The target is a sigma factor-like helix-turn-helix DNA-binding protein from Enterobacterales: MFDPSITERLEGAFPELSKKQLEVSTLYALGASYDVIAESCHLSPSTVKTYLKRSTKSLNLESNDALRTAILLRSFLLVINK

The starting binder is an antibody Fv: VH: QVQLQESGPGLVKPSETLSLTCTVSGFDITIYQLHWVRQAPGKGLEWLGVIAFFGMTHYNTPFTSRLTISVDTSKNQFSLKLSSVTAADTAVYYCARVADYALEHWGQGTLVTVSS VL: EIVLTQSPDFQSVTPKEKVTITCRASQSIDEDLHWYQQKPDQSPKLLIKHASTLVSGIPSRFSGSGSGTDFTLTINSLEAEDAATYYCQQSDQLPYTFGQGTKLEIK

The two are predicted to dock like this:
Amino acid sequence: MFDPSITERLEGAFPELSKKQLEVSTLYALGASYDVIAESCHLSPSTVKTYLKRSTKSLNLESNDALRTAILLRSFLLVINK
Amino acid sequence: QVQLQESGPGLVKPSETLSLTCTVSGFDITIYQLHWVRQAPGKGLEWLGVIAFFGMTHYNTPFTSRLTISVDTSKNQFSLKLSSVTAADTAVYYCARVADYALEHWGQGTLVTVSS
Amino acid sequence: EIVLTQSPDFQSVTPKEKVTITCRASQSIDEDLHWYQQKPDQSPKLLIKHASTLVSGIPSRFSGSGSGTDFTLTINSLEAEDAATYYCQQSDQLPYTFGQGTKLEIK
């Protein structure tokens, strides 16, 4: 089972996102379906879509695919940047 | 143990640049975000901006043309510069660090007075 | 930007009474609201995060509730040391914003 506390370690890389937006977006970037994200975060699937839209807008991006890429890239750079 | 301490001149003349430093310890300044907040005497708290990973900055709208926030990782220091100051910029200036999405750690604040 | 409006602006309170301070957001901010206490000549101190989570080391007489647009900070049995100004703050989106503050004085 994915532990939501892992997303708390990324908070420093995403000042644009709220706690819930980062949690939802991180699960999305890991490949979870809307239904899986909804269950994990105790939200409806329509609410998950709303969080992803707000996250994309907060990062000034064009799509959910761009959001996934941004989450993965910043997370990767955190790991390799000392 | 997270510690933050602001420093800078207490008096700045109108039209000049206010320059402050926040010296930090107890966390990796390249990974976490640092915020600046000010408080005019007798007034409420006003968020100024944030600097985060890769030196990314976001400034509050009224300050976008005058505010610069930067970091010097070799000195564990964040800096704030506010240009073209007026008496309205007289305030106590705080640096604050986010933990668990809230501003958990604050410096003690430094008063900057803008006066002739 | 999200405007936070606190109520009341000022309240004079007898020790041991229950105190309630409200914060209303101009749009939904989910649970991304935090409460701070500030005593004169001191830095703000985080009390409650994410609407209802009490910060470690803060006395249990403090509690928070709410989500969406309406939030409440409660002090169940006021003590003299609780005389301070209280601020709510949202982290739902940048720019972060604070309420205008609620000053509590001990009568």
């Amino acid at each position: 089972m994915f532990d939501p506390s892992i997303t708390e370690r990324l908070e420093g890389a995403f000042p644009e996102l709220s706690k819930k937006q980062l949690e939802v977006s991180t699960l999305y970037a890991l490949g979870a379906s809307y239904d899986v994200i909804a269950e994990s975060c105790h939200l409806s699937p329509s609410t998950v879509k709303t969080y992803l839209k707000r996250s994309t807008k907060s990062l000034n991006l064009e799509s959910n695919d761009a959001l996934r890429t941004a989450i993965l890239l910043r997370s990767f750079l955190l790991v390799i940047n000392k | 143990q997270v510690q933050l301490q602001e420093s800078g001149p207490g008096l700045v003349k109108p039209s000049e640049t206010l320059s402050l430093t926040c010296t930090v310890s107890g966390f990796d300044i390249t990974i976490y975000q640092l915020h600046w907040v000010r408080q005019a005497p007798g007034k409420g708290l006003e968020w100024l901006g944030v600097i985060a990973f890769f030196g990314m900055t976001h400034y509050n709208t009224p300050f976008t043309s005058r505010l610069t926030i930067s970091v010097d990782t070799s000195k564990n220091q964040f800096s704030l510069k506010l240009s073209s100051v007026t008496a309205a910029d007289t305030a106590v200036y705080y640096c604050a660090r986010v933990a668990d999405y809230a501003l958990e750690h604050w410096g003690q604040g430094t008063l900057v007075t803008v006066s002739s | 930007e999200i405007v936070l409006t606190q109520s009341p602006d000022f309240q004079s309170v007898t020790p041991k009474e229950k105190v309630t301070i409200t914060c209303r957001a101009s749009q939904s901010i989910d649970e991304d609201l935090h409460w701070y206490q500030q005593k004169p000549d001191q830095s703000p101190k985080l009390l409650i995060k994410h609407a209802s989570t009490l910060v470690s080391g803060i006395p249990s007489r403090f509690s928070g509730s709410g989500s969406g647009t309406d939030f409440t900070l409660t002090i169940n049995s006021l003590e003299a040391e609780d005389a301070a100004t209280y601020y709510c703050q949202q982290s739902d989106q940048l720019p972060y914003t604070f309420g205008q503050g609620t000053k509590l004085e001990i009568k």

The site centers on a target loop running from Phe14 to Ser18, together with the helices around it. Binder residues are labeled HC (heavy chain) or LC (light chain) and numbered sequentially along each chain, while unlabeled residues belong to the target. All structures and binding effects here are computed, with none measured.

At the start, Pro15 sits among HC Gln33, HC Val50, HC Ala52 and LC Leu94. CDR-H2 also reaches Glu16 and a helical patch of Arg74, Leu77 and Leu78. CDR-H3 meets Glu11 and Lys19, while LC Asp30 and LC Asp92 form salt bridges with Arg54. Each variant is compared with the parent, meaning the best design up to that point.

HC p.Tyr101His changes a CDR-H3 tyrosine that lies against Glu11, Ser18 and Lys19. The calculation favors it, and it becomes the parent. Histidine keeps those contacts and adds a hydrogen bond from its backbone to Glu11, and HC Val98 now rests on Glu11 as well. The smaller ring probably lets the loop settle closer.

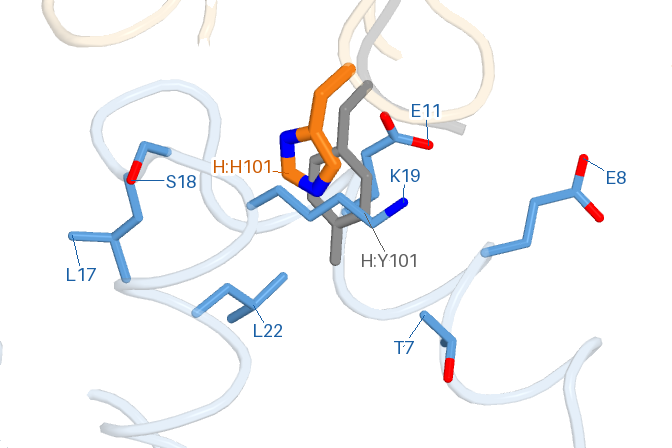
HC p.Tyr101His near Glu11, Ser18 and Lys19, with the old side chain gray, the new one orange and target residues blue. Dashes in these pictures mark polar contacts in a single prediction; only those that persist from model to model count as bonds in the text.

In CDR-H2, HC p.Phe54Glu replaces a ring that leans on Leu77 and Asn81. This mutation is favored too and is carried forward. Glutamate gives up Leu77 but hydrogen-bonds to Asn81, and HC Met56 gains contact with Pro15. A polar partner seems to suit the Asn81 amide better than a hydrophobic ring does.

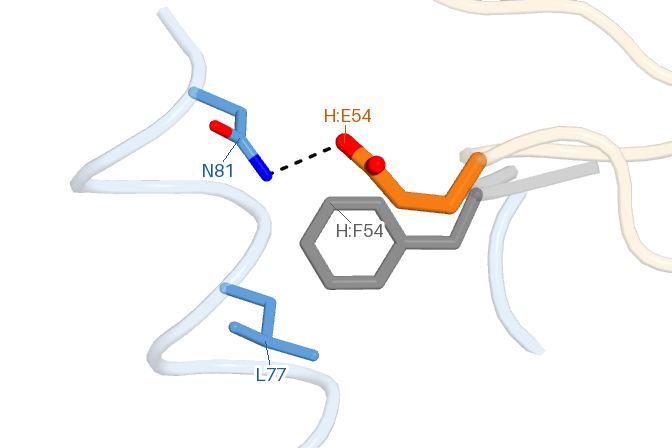
HC p.Phe54Glu beside Leu77 and Asn81.

Next door, HC p.Phe53Tyr adds a hydroxyl to a residue that touches Ala13, Leu77, Leu78 and Asn81 and shares a backbone-to-backbone hydrogen bond with Gly12. The variant is disfavored. Tyrosine hydrogen-bonds to Asn81 and to the backbone of Leu77 and Leu78, but the Gly12 bond disappears. Accommodating the hydroxyl may displace the main chain, at a cost the new bonds do not repay.

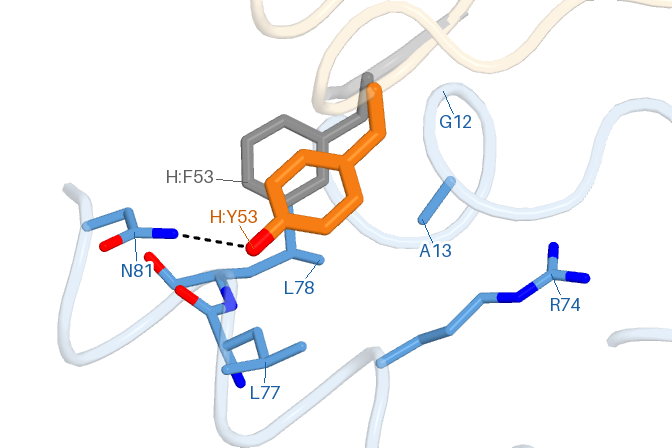
HC p.Phe53Tyr among Gly12, Ala13, Leu77, Leu78 and Asn81.

HC p.Gln33Met/p.Glu54Leu/p.His101Lys alters every heavy-chain CDR. In the parent, the CDR-H1 glutamine bonds to the Glu11 backbone and touches Pro15, the glutamate bonds to Asn81, and the histidine engages Glu11 and Lys19. The calculation strongly disfavors the combination and cannot place the binder reliably. Methionine and leucine cannot make the old side-chain hydrogen bonds, which may contribute, but no single mutation can be blamed.

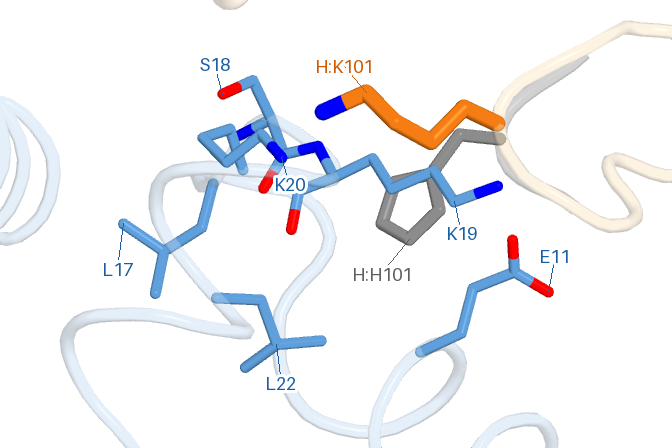
HC p.His101Lys laid onto the parent's pose, near Glu11, Ser18 and Lys19.

LC p.His50Trp enlarges a CDR-L2 residue that rests against Lys19. It is strongly disfavored. Tryptophan touches the same lysine, so the contacts do not explain the drop.

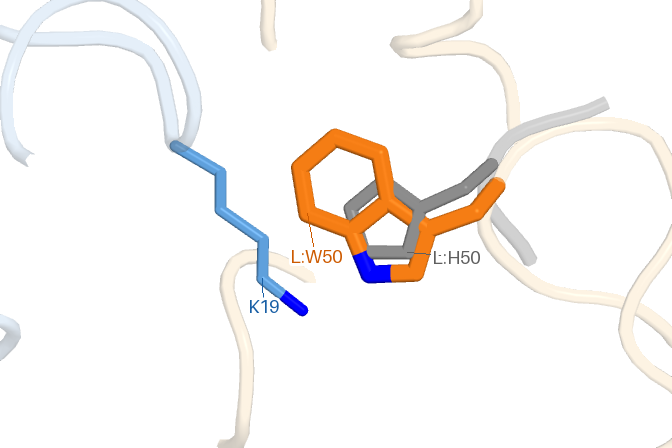
LC p.His50Trp next to Lys19.

HC p.Val50Trp/p.His58Gln/p.Ala99Asn spans CDR-H2 and CDR-H3. The valine contacts Pro15, the histidine lies against Glu16 and hydrogen-bonds to it, and the alanine just grazes Glu11. This set is disfavored by a wide margin, and its modelled complex is too uncertain to read. Tryptophan may be too large for the space beside Pro15, although the other mutations could matter as much.

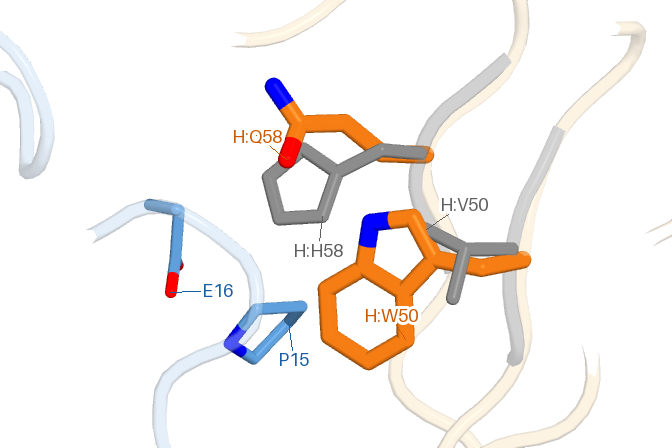
HC p.Val50Trp/p.His58Gln overlaid on the parent's pose, with Pro15 and Glu16.

HC p.Met56Tyr replaces the CDR-H2 methionine that touches Pro15 and Arg74. The calculation heavily disfavors it. Tyrosine keeps Pro15 but leaves Arg74 for Glu16, where it packs and hydrogen-bonds, while HC His58 loses its own hold on Glu16. The rigid ring apparently takes over a neighbor's partner and abandons a contact that the flexible methionine could reach.

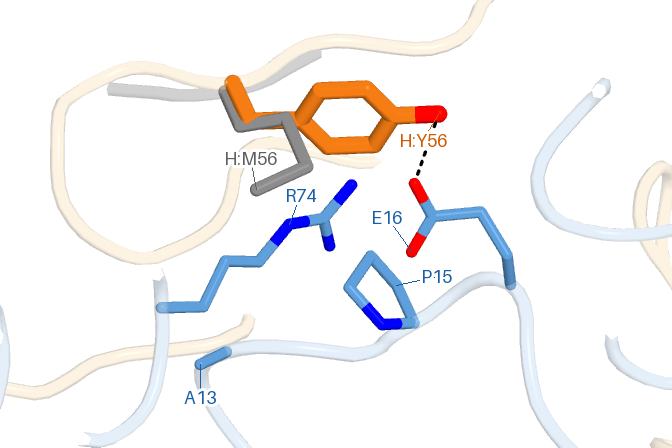
HC p.Met56Tyr with Pro15, Glu16 and Arg74.

Another variant combines HC p.Ala99Leu/p.Asp100Pro in CDR-H3 with LC p.Leu94Asn in CDR-L3. The alanine skims Glu11, the aspartate pairs with Lys19 and bonds to Glu11 through its backbone, and the leucine covers Pro15 and Glu16. The result is strongly disfavored, with no dependable binding geometry. Proline has neither a negative charge nor a backbone NH, making it a plausible cause, but its effect is not isolated.

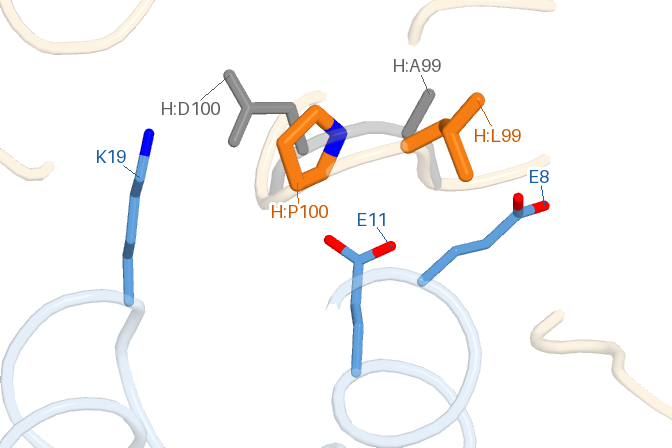
HC p.Ala99Leu/p.Asp100Pro placed on the parent's pose, near Glu8, Glu11 and Lys19.

HC p.Tyr32Leu swaps a CDR-H1 tyrosine that only brushes Gly12. The calculation is essentially indifferent, and the parent stays. Leucine makes no lasting target contact, which suggests that this side chain contributes little in this parent.

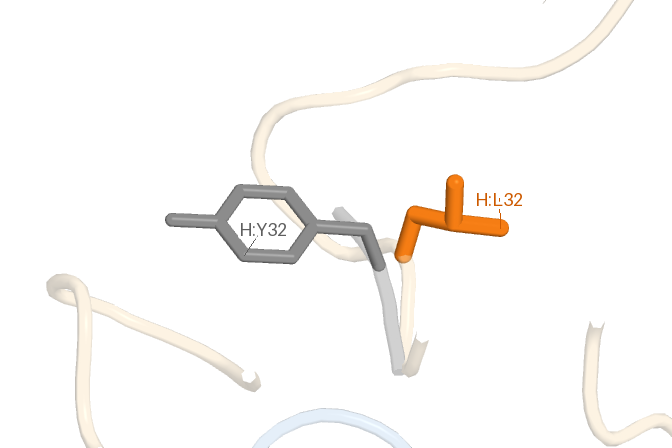
HC p.Tyr32Leu, with no target residue close enough to draw.

HC p.Ala52Trp/p.Gly55Glu/p.Met56Gln reworks CDR-H2, where the alanine touches Pro15, the glycine has no consistent partner, and the methionine meets Pro15 and Arg74. It is disfavored. Tryptophan bonds to the Ala13 backbone and spreads over Ala13, Pro15 and Glu16, but neither the glutamate nor the glutamine holds on to the target. HC Val50 also loses Pro15, and the hydrogen bonds from HC Phe53 to Gly12 and from HC His58 to Glu16 vanish. Together, the mutations seem to disturb more than they add.

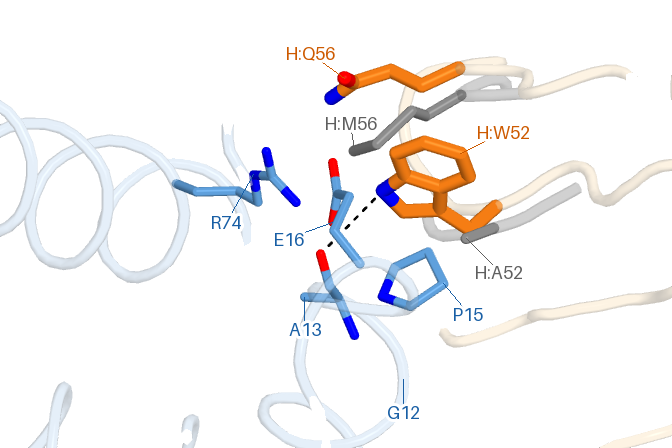
HC p.Ala52Trp/p.Met56Gln around Ala13, Pro15, Glu16 and Arg74.

HC p.Val98Leu/p.Ala99Ser in CDR-H3 comes together with LC p.Asp92Asn in CDR-L3. The valine rests on Glu11 and the alanine grazes it, while the aspartate, in this parent, only brushes Ser18 and Gln21. The calculation favors this variant, so all three mutations enter the parent.

The new residues make much the same contacts as the old. Elsewhere, HC His58 gains Pro15 as HC Val50 loses it, HC Arg97 loses a salt bridge to Glu8, and HC Asp100 comes close to the like-charged Glu11. These shifts do not readily explain the gain, and the credit belongs to the set.

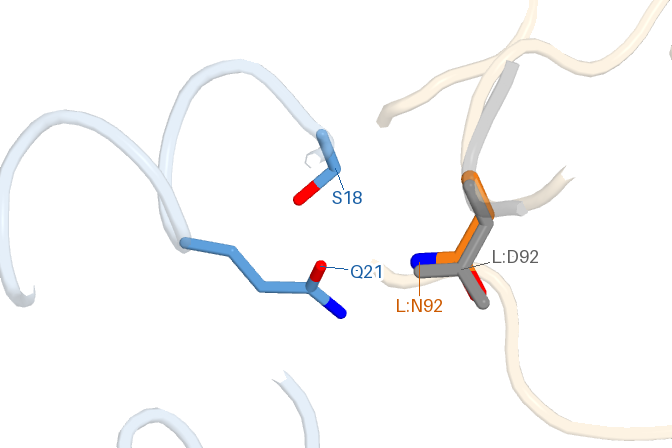
LC p.Asp92Asn near Ser18 and Gln21.

HC p.Leu98Phe further enlarges the newly installed leucine that lies against Glu11. This step is disfavored. Phenylalanine still touches Glu11, but HC Asp100 and HC His101 lose their backbone bonds to it, and HC Phe53 loses its bond to Gly12. The position accommodates valine or leucine, whereas a ring probably wedges the surfaces apart.

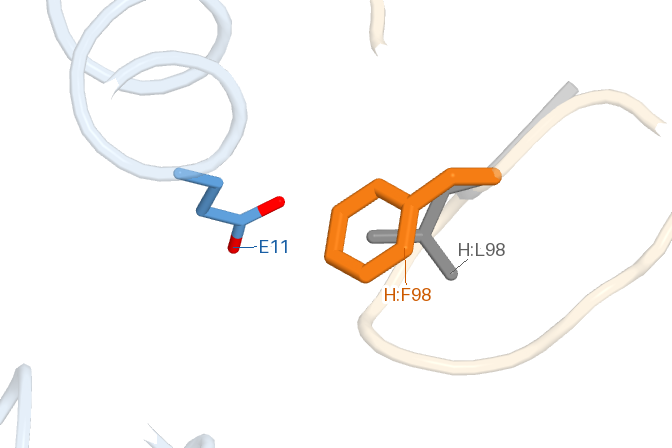
HC p.Leu98Phe against Glu11.

HC p.Ser99Asp changes the adjacent serine, which makes only glancing contact with Glu11. The calculation disfavors it. The new carboxylate sits near that of Glu11, with HC Asp100 already close by, so charge repulsion is the likely reason.

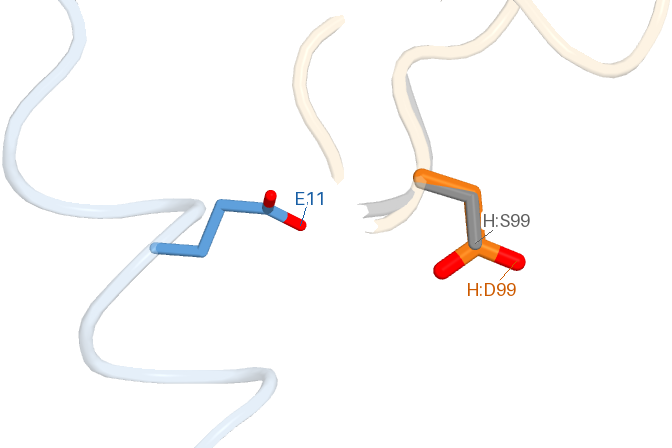
HC p.Ser99Asp beside Glu11.

LC p.Asn92His alters the CDR-L3 residue that lightly touches Ser18 and Gln21. It is disfavored by a large margin. Histidine keeps those faint contacts and just reaches Arg54. Its ring may fit less well than the smaller aspartate or asparagine, but such slight contacts leave the size of the penalty unexplained.

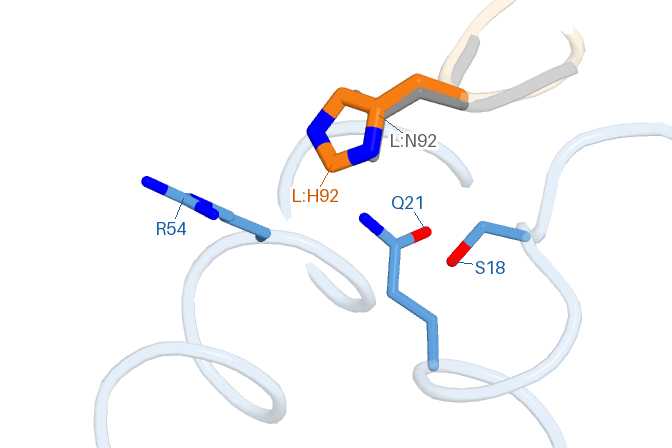
LC p.Asn92His with Ser18, Gln21 and Arg54.

In the same loop, LC p.Leu94His replaces the leucine covering Pro15 and Glu16. The calculation strongly disfavors the change. Histidine stays on Pro15 and bonds to its backbone, but Glu16 is released and the binder shifts on the target. HC Tyr32 loses a hydrogen bond that it makes to Glu8 in this parent, HC Gln33 leaves Gly12, and HC Met56 leaves Pro15. Leucine's nonpolar fit probably helps set the orientation of the whole Fv.

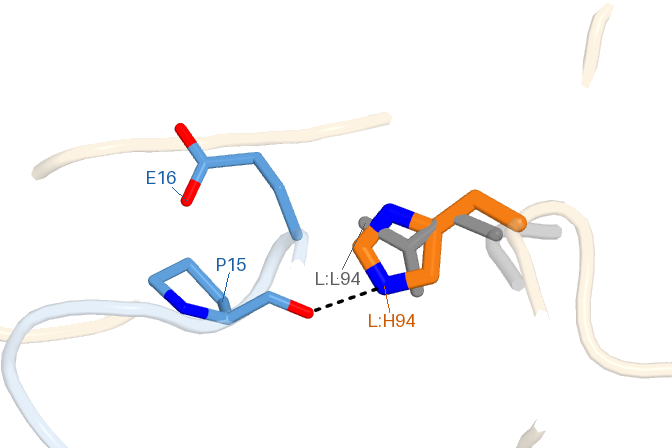
LC p.Leu94His at Pro15 and Glu16.

HC p.Phe53Arg puts a charge where phenylalanine contacts Ala13, Leu77 and Leu78 and bonds to the Gly12 backbone. It is neither favored nor disfavored, so the parent keeps phenylalanine. Arginine retains the Gly12 bond, lies along Gly12, Ala13 and Leu78, and bonds to the backbone of Arg9, whose positive charge is close by. HC Glu54 trades its Asn81 bond for contact with Leu78. Gains and losses appear to cancel, and the contrast with tyrosine suggests that the Gly12 bond matters more than an aromatic ring.

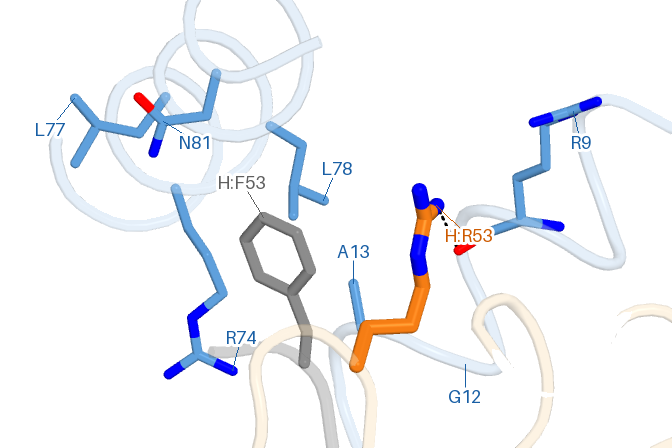
HC p.Phe53Arg among Arg9, Gly12, Ala13, Leu77 and Leu78.

HC p.Glu54Phe restores the starting residue in place of the glutamate bonded to Asn81. The reversion is strongly disfavored. The ring again lies on Leu77 and Asn81, but the Asn81 hydrogen bond is gone, HC Tyr32 loses its bond to Glu8, and HC Met56 loses Pro15. That methionine contact appears with glutamate and disappears with phenylalanine, suggesting that this position influences how CDR-H2 sits.

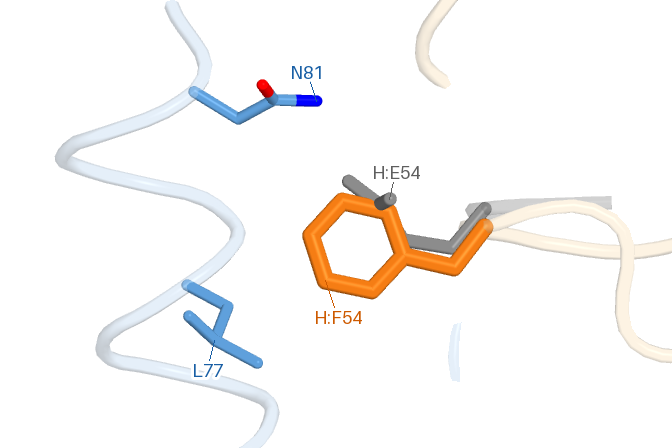
HC p.Glu54Phe beside Leu77 and Asn81.

The best design overall carries HC p.Phe54Glu/p.Val98Leu/p.Ala99Ser/p.Tyr101His and LC p.Asp92Asn. The calculation strongly favors it over the start, and its interface is predicted with confidence.

Its sequence is: VH: QVQLQESGPGLVKPSETLSLTCTVSGFDITIYQLHWVRQAPGKGLEWLGVIAFEGMTHYNTPFTSRLTISVDTSKNQFSLKLSSVTAADTAVYYCARLSDHALEHWGQGTLVTVSS VL: EIVLTQSPDFQSVTPKEKVTITCRASQSIDEDLHWYQQKPDQSPKLLIKHASTLVSGIPSRFSGSGSGTDFTLTINSLEAEDAATYYCQQSNQLPYTFGQGTKLEIK

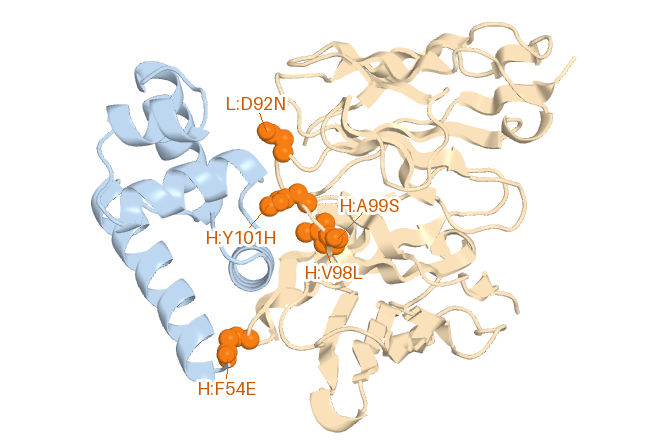
The whole final complex, with the target pale blue, the binder pale orange and side chains that differ from the start as orange spheres.

For this target, the predictions favor a close fit around Pro15 and Glu16, supplied by HC Gln33, a small HC Ala52, a flexible HC Met56, HC His58 and a nonpolar LC Leu94. At Glu11 and Lys19 they prefer histidine to tyrosine at HC 101 and leucine to phenylalanine at HC 98, with HC Asp100 pairing with the lysine. Toward Leu77, Leu78 and Asn81, they accept phenylalanine or arginine at HC 53 and prefer glutamate to phenylalanine at HC 54. HC Ile31 on Arg9, HC Tyr32 on Glu8, and the acidic LC Asp30 on Tyr51 and Arg54 extend the modelled interface.

The predictions disfavor another acid at HC 99, tyrosine at HC 53 or HC 56, tryptophan at LC 50, and histidine at LC 92 or LC 94. More broadly, they favor preserving the backbone hydrogen bonds around Glu11 and Gly12, and they tend not to reward a new hydrogen bond that displaces established contacts.